Engineer: The target is a bacterial aldo/keto reductase, possibly just one domain of it: RRANAILGEAGFAVSAVQNHYSLLYRSSEYAGILDYCRNNNMTFFAYMVLEQGALSGRYNTTRPMPVGSDRAVKYNPVLPQLEELTKAMAEMGKEKNASVAQVAIAWAISKGAVPLIGATKVQHVLDAAKASTFMLDNDEIKRLESLADDAGIDTRGSWEASMELIS

The starting binder is a nanobody, numbered sequentially along its chain: QVQLQESGGGLVQAGGSLRLSCAASGSSISNRFVGWYRQAPGKQREFVAISWVGATAYAGSVKGRFTISRDNAKNTVYLQMNSLEPEDTAVYYCNVRQGNTLYWGQGTQVTVSA

Here is the predicted structure of the unmutated complex.
């Protein structure tokens, strides 16, 4: 998206940043970009919040992503490592009448991000709306982040590997 | 920190309309999740409508009858309620979400008589 560049050209202050952000990829948080946006009344748009479905609760080792897709190549090998995280998300979701995907989105919202979710506009709008209606407490957030860290998944690899193949 | 003040509630006959307002102060509501909820006596508070960056969503029971909108210059969100039914009787609350914090208004009573 180019919204912040367009606003800057019209003489408005830069109002938004758009970066990859999920339980499995928190680089913008560690770089202080989330705090910067909060302190400057800027919106942080998060994309790939569900990691192309890996954090949706639909896929696991017995029900992997359909073979033959780029996402299956990237994520199917690490579905075993995600099991404890998605199980915790499902438990929290039961208490909130929410899906695993909606818990993942609620986590991103709790961090101060506005999620940009997926390819189909209608369902992802409804998921974001539902996710915004309930709160994760600090212990729940800490647990999800700890389980995501313990999963040890390198989400940089596929993106960086793609760049290395260019020549 | 955001402070919210609802207004526009009252008594109306079934089939009528009301427009609720939620004036925000202390911080801009631009690009925030801003919502309307309602609570009838003896019931749990329920979702009515929500608005954020270019998007809205509604509870099924009010879709097509209620419209959420906002005026960012006035830092105010609205709920236009048409074709009101007695089942819409409740205290209506607005909220705004900032990270993991919800700020609530005090509520405004809407009563729909048969």
């Amino acid at each position: 998206r180019r919204a912040n560049a367009i606003l800057g050209e019209a003489g408005f202050a830069v109002s938004a940043v758009q970066n990859h952000y999920s339980l499995l990829y928190r680089s913008s948080e560690y770089a202080g970009i989330l705090d910067y946006c909060r302190n400057n009344n800027m919106t942080f748009f998060a994309y790939m919040v569900l990691e192309q479905g890996a954090l949706s609760g639909r896929y696991n080792t017995t029900r992997p992503m359909p073979v033959g897709s780029d996402r299956a190549v990237k994520y199917n090998p690490v579905l075993p490592q995600l099991e404890e995280l998605t199980k915790a998300m499902a438990e929290m979701g039961k208490e909130k009448n929410a899906s695993v995907a909606q818990v993942a989105i609620a986590w991103a919202i709790s961090k101060g991000a506005v999620p940009l979710i997926g390819a189909t506009k209608v369902q992802h709008v409804l998921d974001a709306a539902k996710a915004s209606t309930f709160m994760l407490d600090n212990d729940e957030i800490k647990r999800l982040e700890s389980l995501a860290d313990d999963a040890g998944i390198d989400t940089r690899g596929s993106w960086e590997a793609s760049m290395e193949l260019i020549s | 920190q955001v402070q919210l003040q609802e207004s526009g509630g009252g008594l109306v006959q079934a089939g009528g309309s009301l427009r609720l307002s939620c004036a925000a102060s202390g911080s801009s509501i631009s690009n925030r999740f801003v919502g309307w909820y309602r609570q009838a006596p003896g019931k749990q508070r329920e979702f009515v409508a929500i608005s954020w960056v270019g998007a809205t969503a509604y509870a099924g029971s009010v879709k097509g009858r209620f419209t959420i909108s906002r005026d960012n210059a006035k830092n105010t969100v609205y709920l236009q309620m048409n074709s009101l039914e007695p089942e819409d009787t409740a205290v209506y609350y607005c909220n705004v979400r900032q990270g993991n914090t919800l700020y609530w208004g005090q509520g405004t009573q809407v009563t729909v008589s048969a």

Analyst: Every structure and outcome here is computed rather than measured.

Engineer: Is the R32Y mutant, in CDR1, predicted to bind worse than the starting design?

Analyst: No, better, and it becomes the template. Neither Arg32 nor Tyr32 keeps steady contact with the target, so the effect is probably indirect. The neighboring Asn31 gains a hydrogen bond to the backbone of the target's Asn41, while the binder's Phe33 loses contact with the target's Pro115. Tyrosine may help by shifting how CDR1 sits.

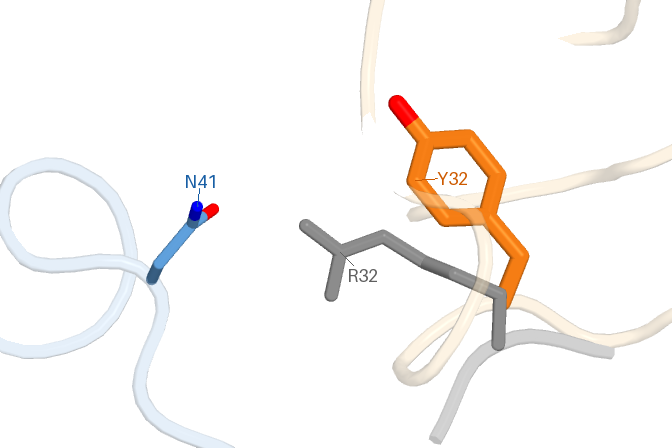
R32Y near the target's Asn41, with the old side chain gray, the new one orange and target residues blue. These views use one predicted model apiece and draw its polar contacts as dashes; only those that persist from model to model count as bonds in the text.

Engineer: N31H+I50Q, in CDR1 and CDR2: keep or toss?

Analyst: Toss; predicted binding worsens. Asn31 hydrogen-bonds to the target's Thr43 and the backbone of Asn41, whereas His31 only rests against them. Gln50 trades isoleucine's nonpolar contact with the target's Ala129 for a hydrogen bond to Ser132. That bond may not repay the losses, but I can't divide the blame between the edits.

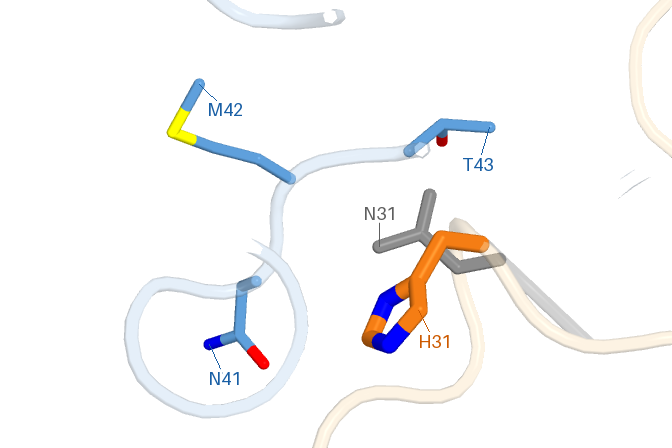
N31H with the target's Asn41, Met42 and Thr43.

Engineer: Tell me if N31G compromises binding.

Analyst: Yes, the modelled binding is weaker. Glycine has no side chain to make Asn31's hydrogen bonds, and it only grazes the target's Thr43 and Val114. This edit comes alone, so it suggests the small polar amide is useful in this template, though glycine may also loosen the loop.

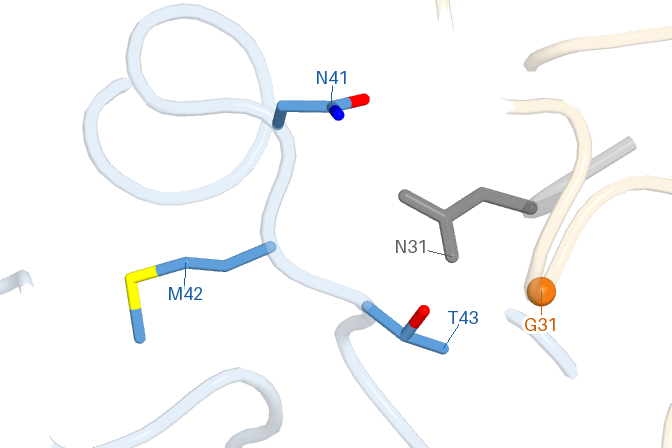
N31G with the target's Asn41, Met42 and Thr43.

Engineer: What happens to affinity when N31Y+F33D is introduced into CDR1?

Analyst: Predicted affinity falls sharply, and the mutant has no reliable placement on the target. In the template, Asn31 supplies its hydrogen bonds and Phe33 lies against the target's Ile109, Val114 and Ser132. Aspartate would bring a charge to that largely nonpolar patch, and tyrosine would replace a compact amide with a bulky ring. Either could be responsible.

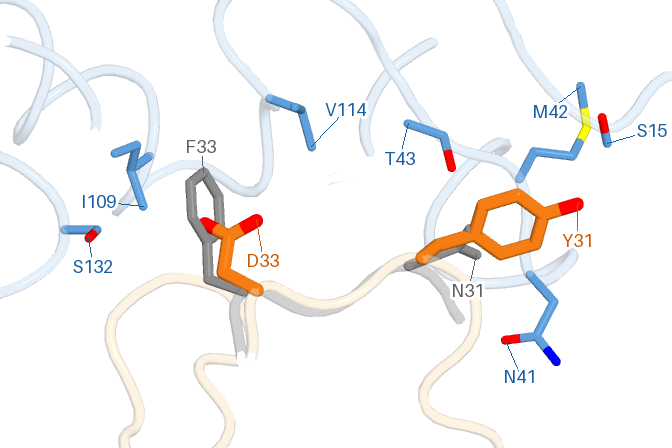
N31Y+F33D laid onto the template's pose, with target residues including Asn41, Thr43, Ile109, Val114 and Ser132.

Engineer: Does N100T, in CDR3, bind worse than the template?

Analyst: Yes, far worse in the prediction, with no dependable bound arrangement. Asn100 nestles against the target's Ser110 and Met135 and hydrogen-bonds to the backbone of Leu136. Threonine is polar too, but shorter and branched near the main chain, so it probably can't reproduce that bond's geometry.

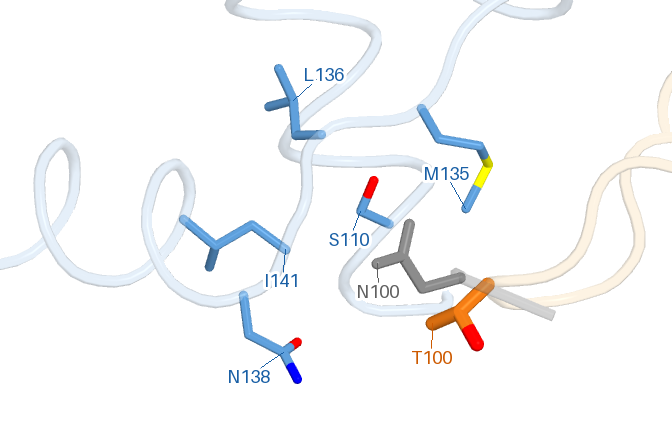
N100T with the target's Ser110, Met135 and Leu136.

Engineer: L102M, also in CDR3: keep or toss?

Analyst: Keep; computed binding improves, and this is the new template. Leu102 only brushes the target's Met135, while Met102 settles against both Met135 and Thr133. Methionine's longer, flexible side chain seems to reach a surface that branched leucine covers poorly, while staying nonpolar.

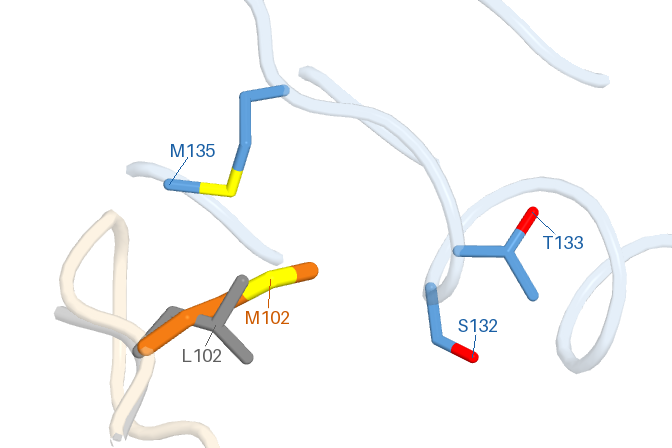
L102M with the target's Ser132, Thr133 and Met135.

Engineer: Tell me if F33W+A57V, in CDR1 and CDR2, compromises binding.

Analyst: It doesn't; it strengthens predicted binding, and both edits join the template. Trp33 keeps phenylalanine's contacts with the target's Ile109 and Ser132 and extends to Pro115 and Ala128. Val57 sits firmly against the target's Val125 and Ala129, which Ala57 hardly reaches. The binder's Val53 also picks up the target's Val114, while Asn31 loses its hydrogen bond to the target's Thr43. Fuller coverage of nonpolar surface plausibly outweighs that loss, but neither edit can be credited alone.

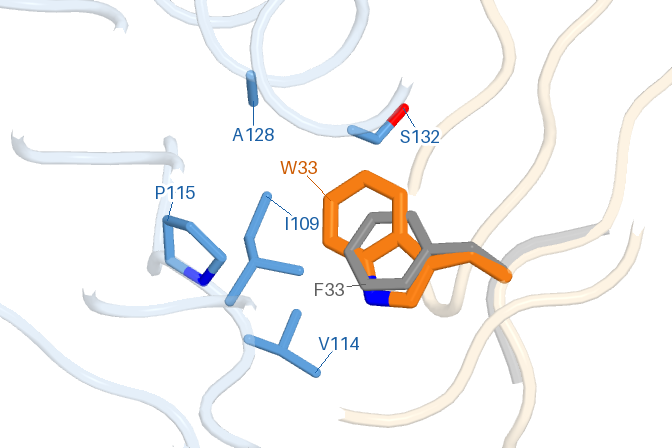
F33W with the target's Ile109, Val114, Pro115, Ala128 and Ser132.

Engineer: What does T101V, in CDR3, do to affinity?

Analyst: Predicted affinity holds about steady, so the template keeps Thr101. Threonine and valine are similar in shape, and each only skims the target's Met135. Exchanging a hydroxyl for a methyl probably matters little at the interface's edge. The binder's Val57 gains contact with the target's Leu126, without a clear benefit.

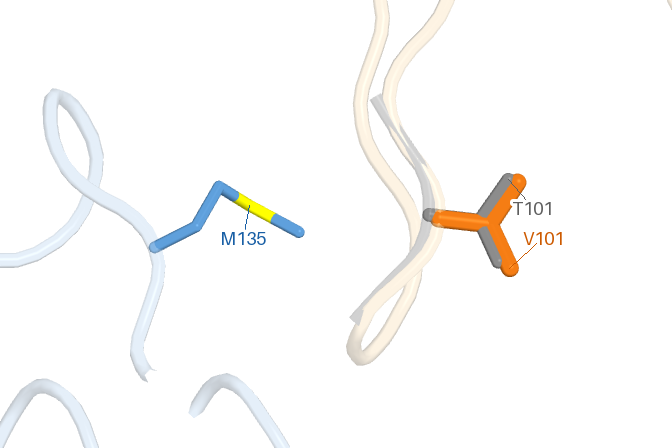
T101V beside the target's Met135.

Engineer: Is V53Q+N100S, in CDR2 and CDR3, worse than the template?

Analyst: Yes, it is predicted to be much worse, and where it would sit is uncertain. Val53 meets the target's Phe45 and Val114, a greasy spot that seems ill-suited to glutamine. Asn100 bonds to the target's Leu136 backbone and, in this template, main chain to main chain with Ser110. Serine may be too short to reach Leu136. That would fit the threonine result, but the effects of these edits can't be separated.

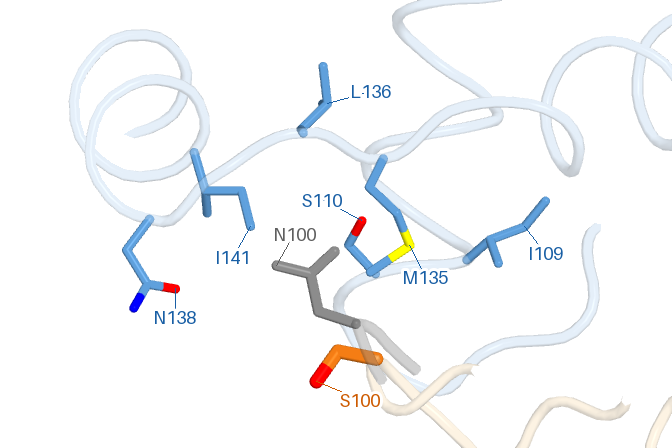
N100S with target residues including Ser110, Met135 and Leu136.

Engineer: G99N, in CDR3: keep or toss?

Analyst: Toss; modelled binding worsens greatly, and no trustworthy complex emerges. Gly99 has only glancing contact with the target's Ile109, Ser110 and Gly112, so lost contacts don't explain it. There may be no room for a side chain, or the loop may need glycine's backbone freedom to position Asn100.

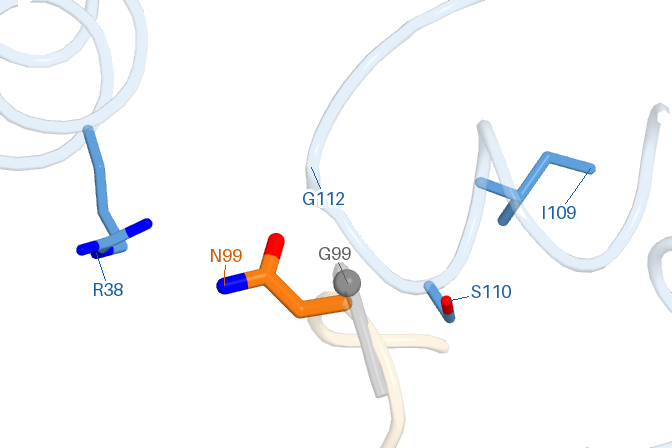
G99N with the target's Arg38, Ile109, Ser110 and Gly112.

Engineer: Tell me if V57I compromises binding.

Analyst: Yes, severely, according to the prediction, which no longer places the binder with confidence. Val57 fits against Val125 and Ala129 on a target helix. Isoleucine has the same chemistry and just one more carbon. The space may be tight, though the contacts alone don't account for so large a drop.

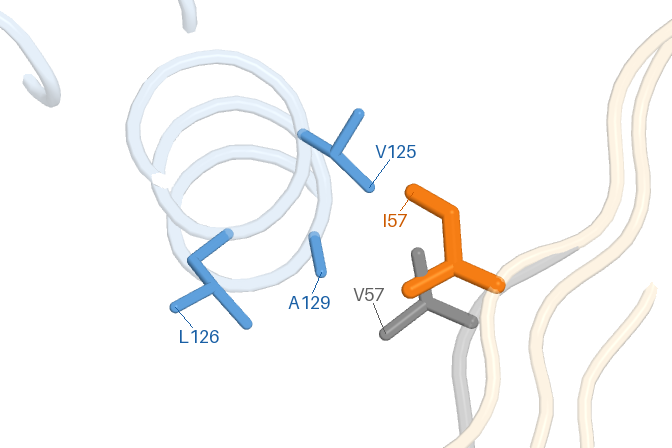
V57I with the target's Val125, Leu126 and Ala129.

Engineer: What happens to affinity with R97N, in CDR3?

Analyst: Expected affinity drops steeply, and the binding position becomes unclear. Arg97 lies along the target's Ile109 and hydrogen-bonds to the backbone of Ser132 and Phe134, where a helix gives way to a loop. Arginine's long arm and hydrogen-donating tip suit the carbonyl oxygens exposed at a helix end. Asparagine probably can't span the distance.

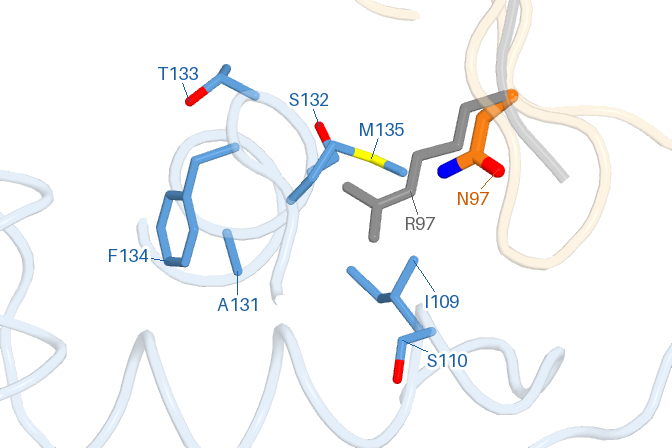
R97N laid onto the template's pose, with target residues including Ile109, Ser132 and Phe134.

Engineer: Is the I50W mutant a worse binder than the template?

Analyst: Yes, far worse as modelled, without a credible docked position. The binder's Ile50 rests on the target's Ala129. Alanine is so small that its helix can approach closely, and tryptophan's double ring probably crowds it. With the earlier mutant carrying Gln50 also falling behind, nothing supports replacing isoleucine.

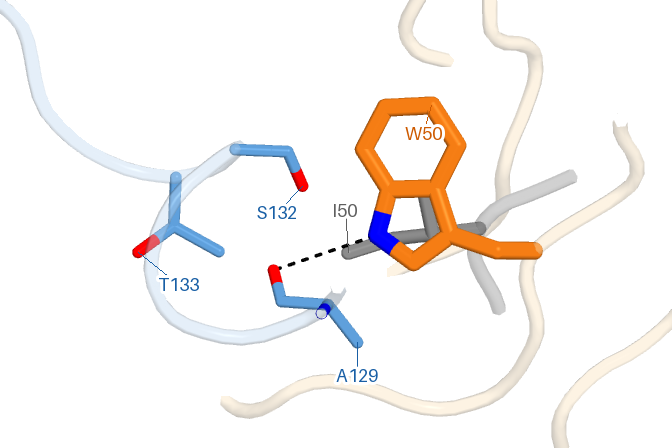
I50W with the target's Ala129, Ser132 and Thr133.

Engineer: W52F+N100Q, in CDR2 and CDR3: keep or toss?

Analyst: Toss; predicted binding is much poorer, and the complex is poorly defined. Trp52 spreads over the target's Val125, Ala128 and Ala129, and phenylalanine would cover less of that helix face. Glutamine keeps Asn100's amide but carries it farther out, perhaps missing the target's Leu136 backbone. Every replacement of Asn100 appears in a much poorer mutant, although only threonine isolates the position.

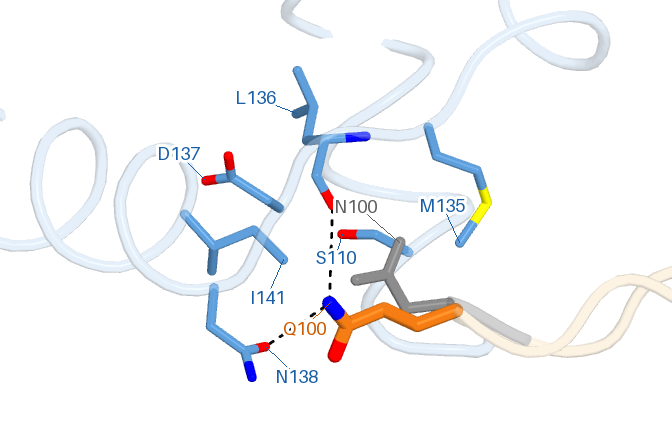
N100Q with target residues including Ser110, Met135 and Leu136.

Engineer: Tell me if V57Y compromises binding.

Analyst: Yes, predicted binding suffers badly. Tyr57 keeps valine's contacts with the target's Val125 and Ala129 and adds Leu126. However, the binder's Ile50 loses the target's Ala129, and its Val53 loses the target's Val114. The ring seems to gain local contact by pushing the rest of CDR2 out of place. Together with isoleucine, it suggests little tolerance for anything larger than valine.

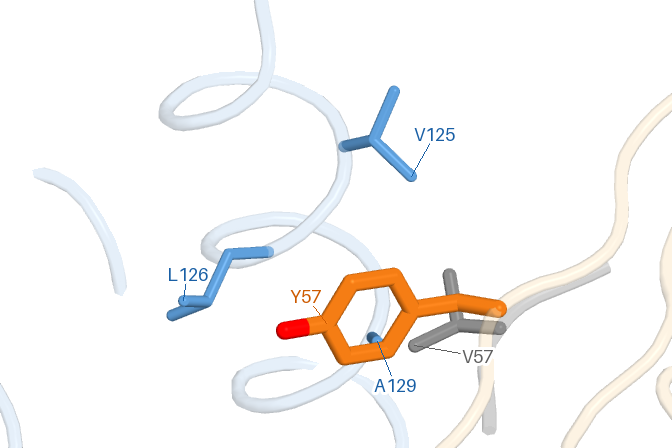
V57Y with the target's Val125, Leu126 and Ala129.

Engineer: Which design comes out best overall?

Analyst: The one carrying R32Y+F33W+A57V+L102M, predicted to bind far better than the start, with a confidently modelled interface: QVQLQESGGGLVQAGGSLRLSCAASGSSISNYWVGWYRQAPGKQREFVAISWVGATVYAGSVKGRFTISRDNAKNTVYLQMNSLEPEDTAVYYCNVRQGNTMYWGQGTQVTVSA

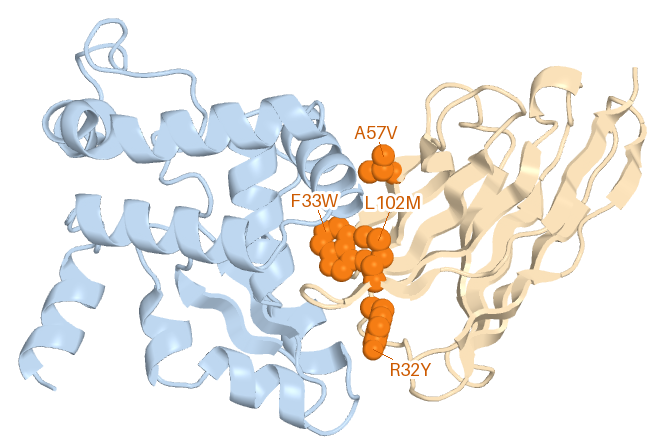
The final complex, with the target pale blue, the binder pale orange and the side chains that differ from the start as orange spheres.

Engineer: So what does this target want from a binder?

Analyst: The predictions favor closely fitted nonpolar side chains, plus hydrogen bonds to the target's backbone. The binder's Trp33 and Trp52 provide broad aromatic surfaces, the first between the target's Ile109, Pro115, Ala128 and Ser132, the second along the helix bearing Val125 and Ala129. Modest aliphatic residues fill in around them: Ile50 and Val57 on that helix, and Val53 against the target's Phe45 and Val114. Framework Tyr37 touches the target's Thr133, though no mutant tests it.

In CDR3, they favor long Arg97 to reach the target's Ser132 and Phe134 backbone, Asn100 to engage Ser110 and Leu136, glycine at 99, and flexible Met102 against the target's Met135. Binder position 101 accepts threonine or valine. In CDR1, Tyr32 appears to help indirectly, and asparagine is the best-supported choice at 31, although it isn't a steady contact in the final interface.

They argue against extra bulk at binder positions 50, 57 and 99, and against shortening Arg97 or replacing Asn100. Less firmly, since those edits come in pairs, they disfavor charge at 33, polar side chains at 50 or 53, and a smaller ring at 52. Added contact seems to pay only when the rest of the binder stays well seated.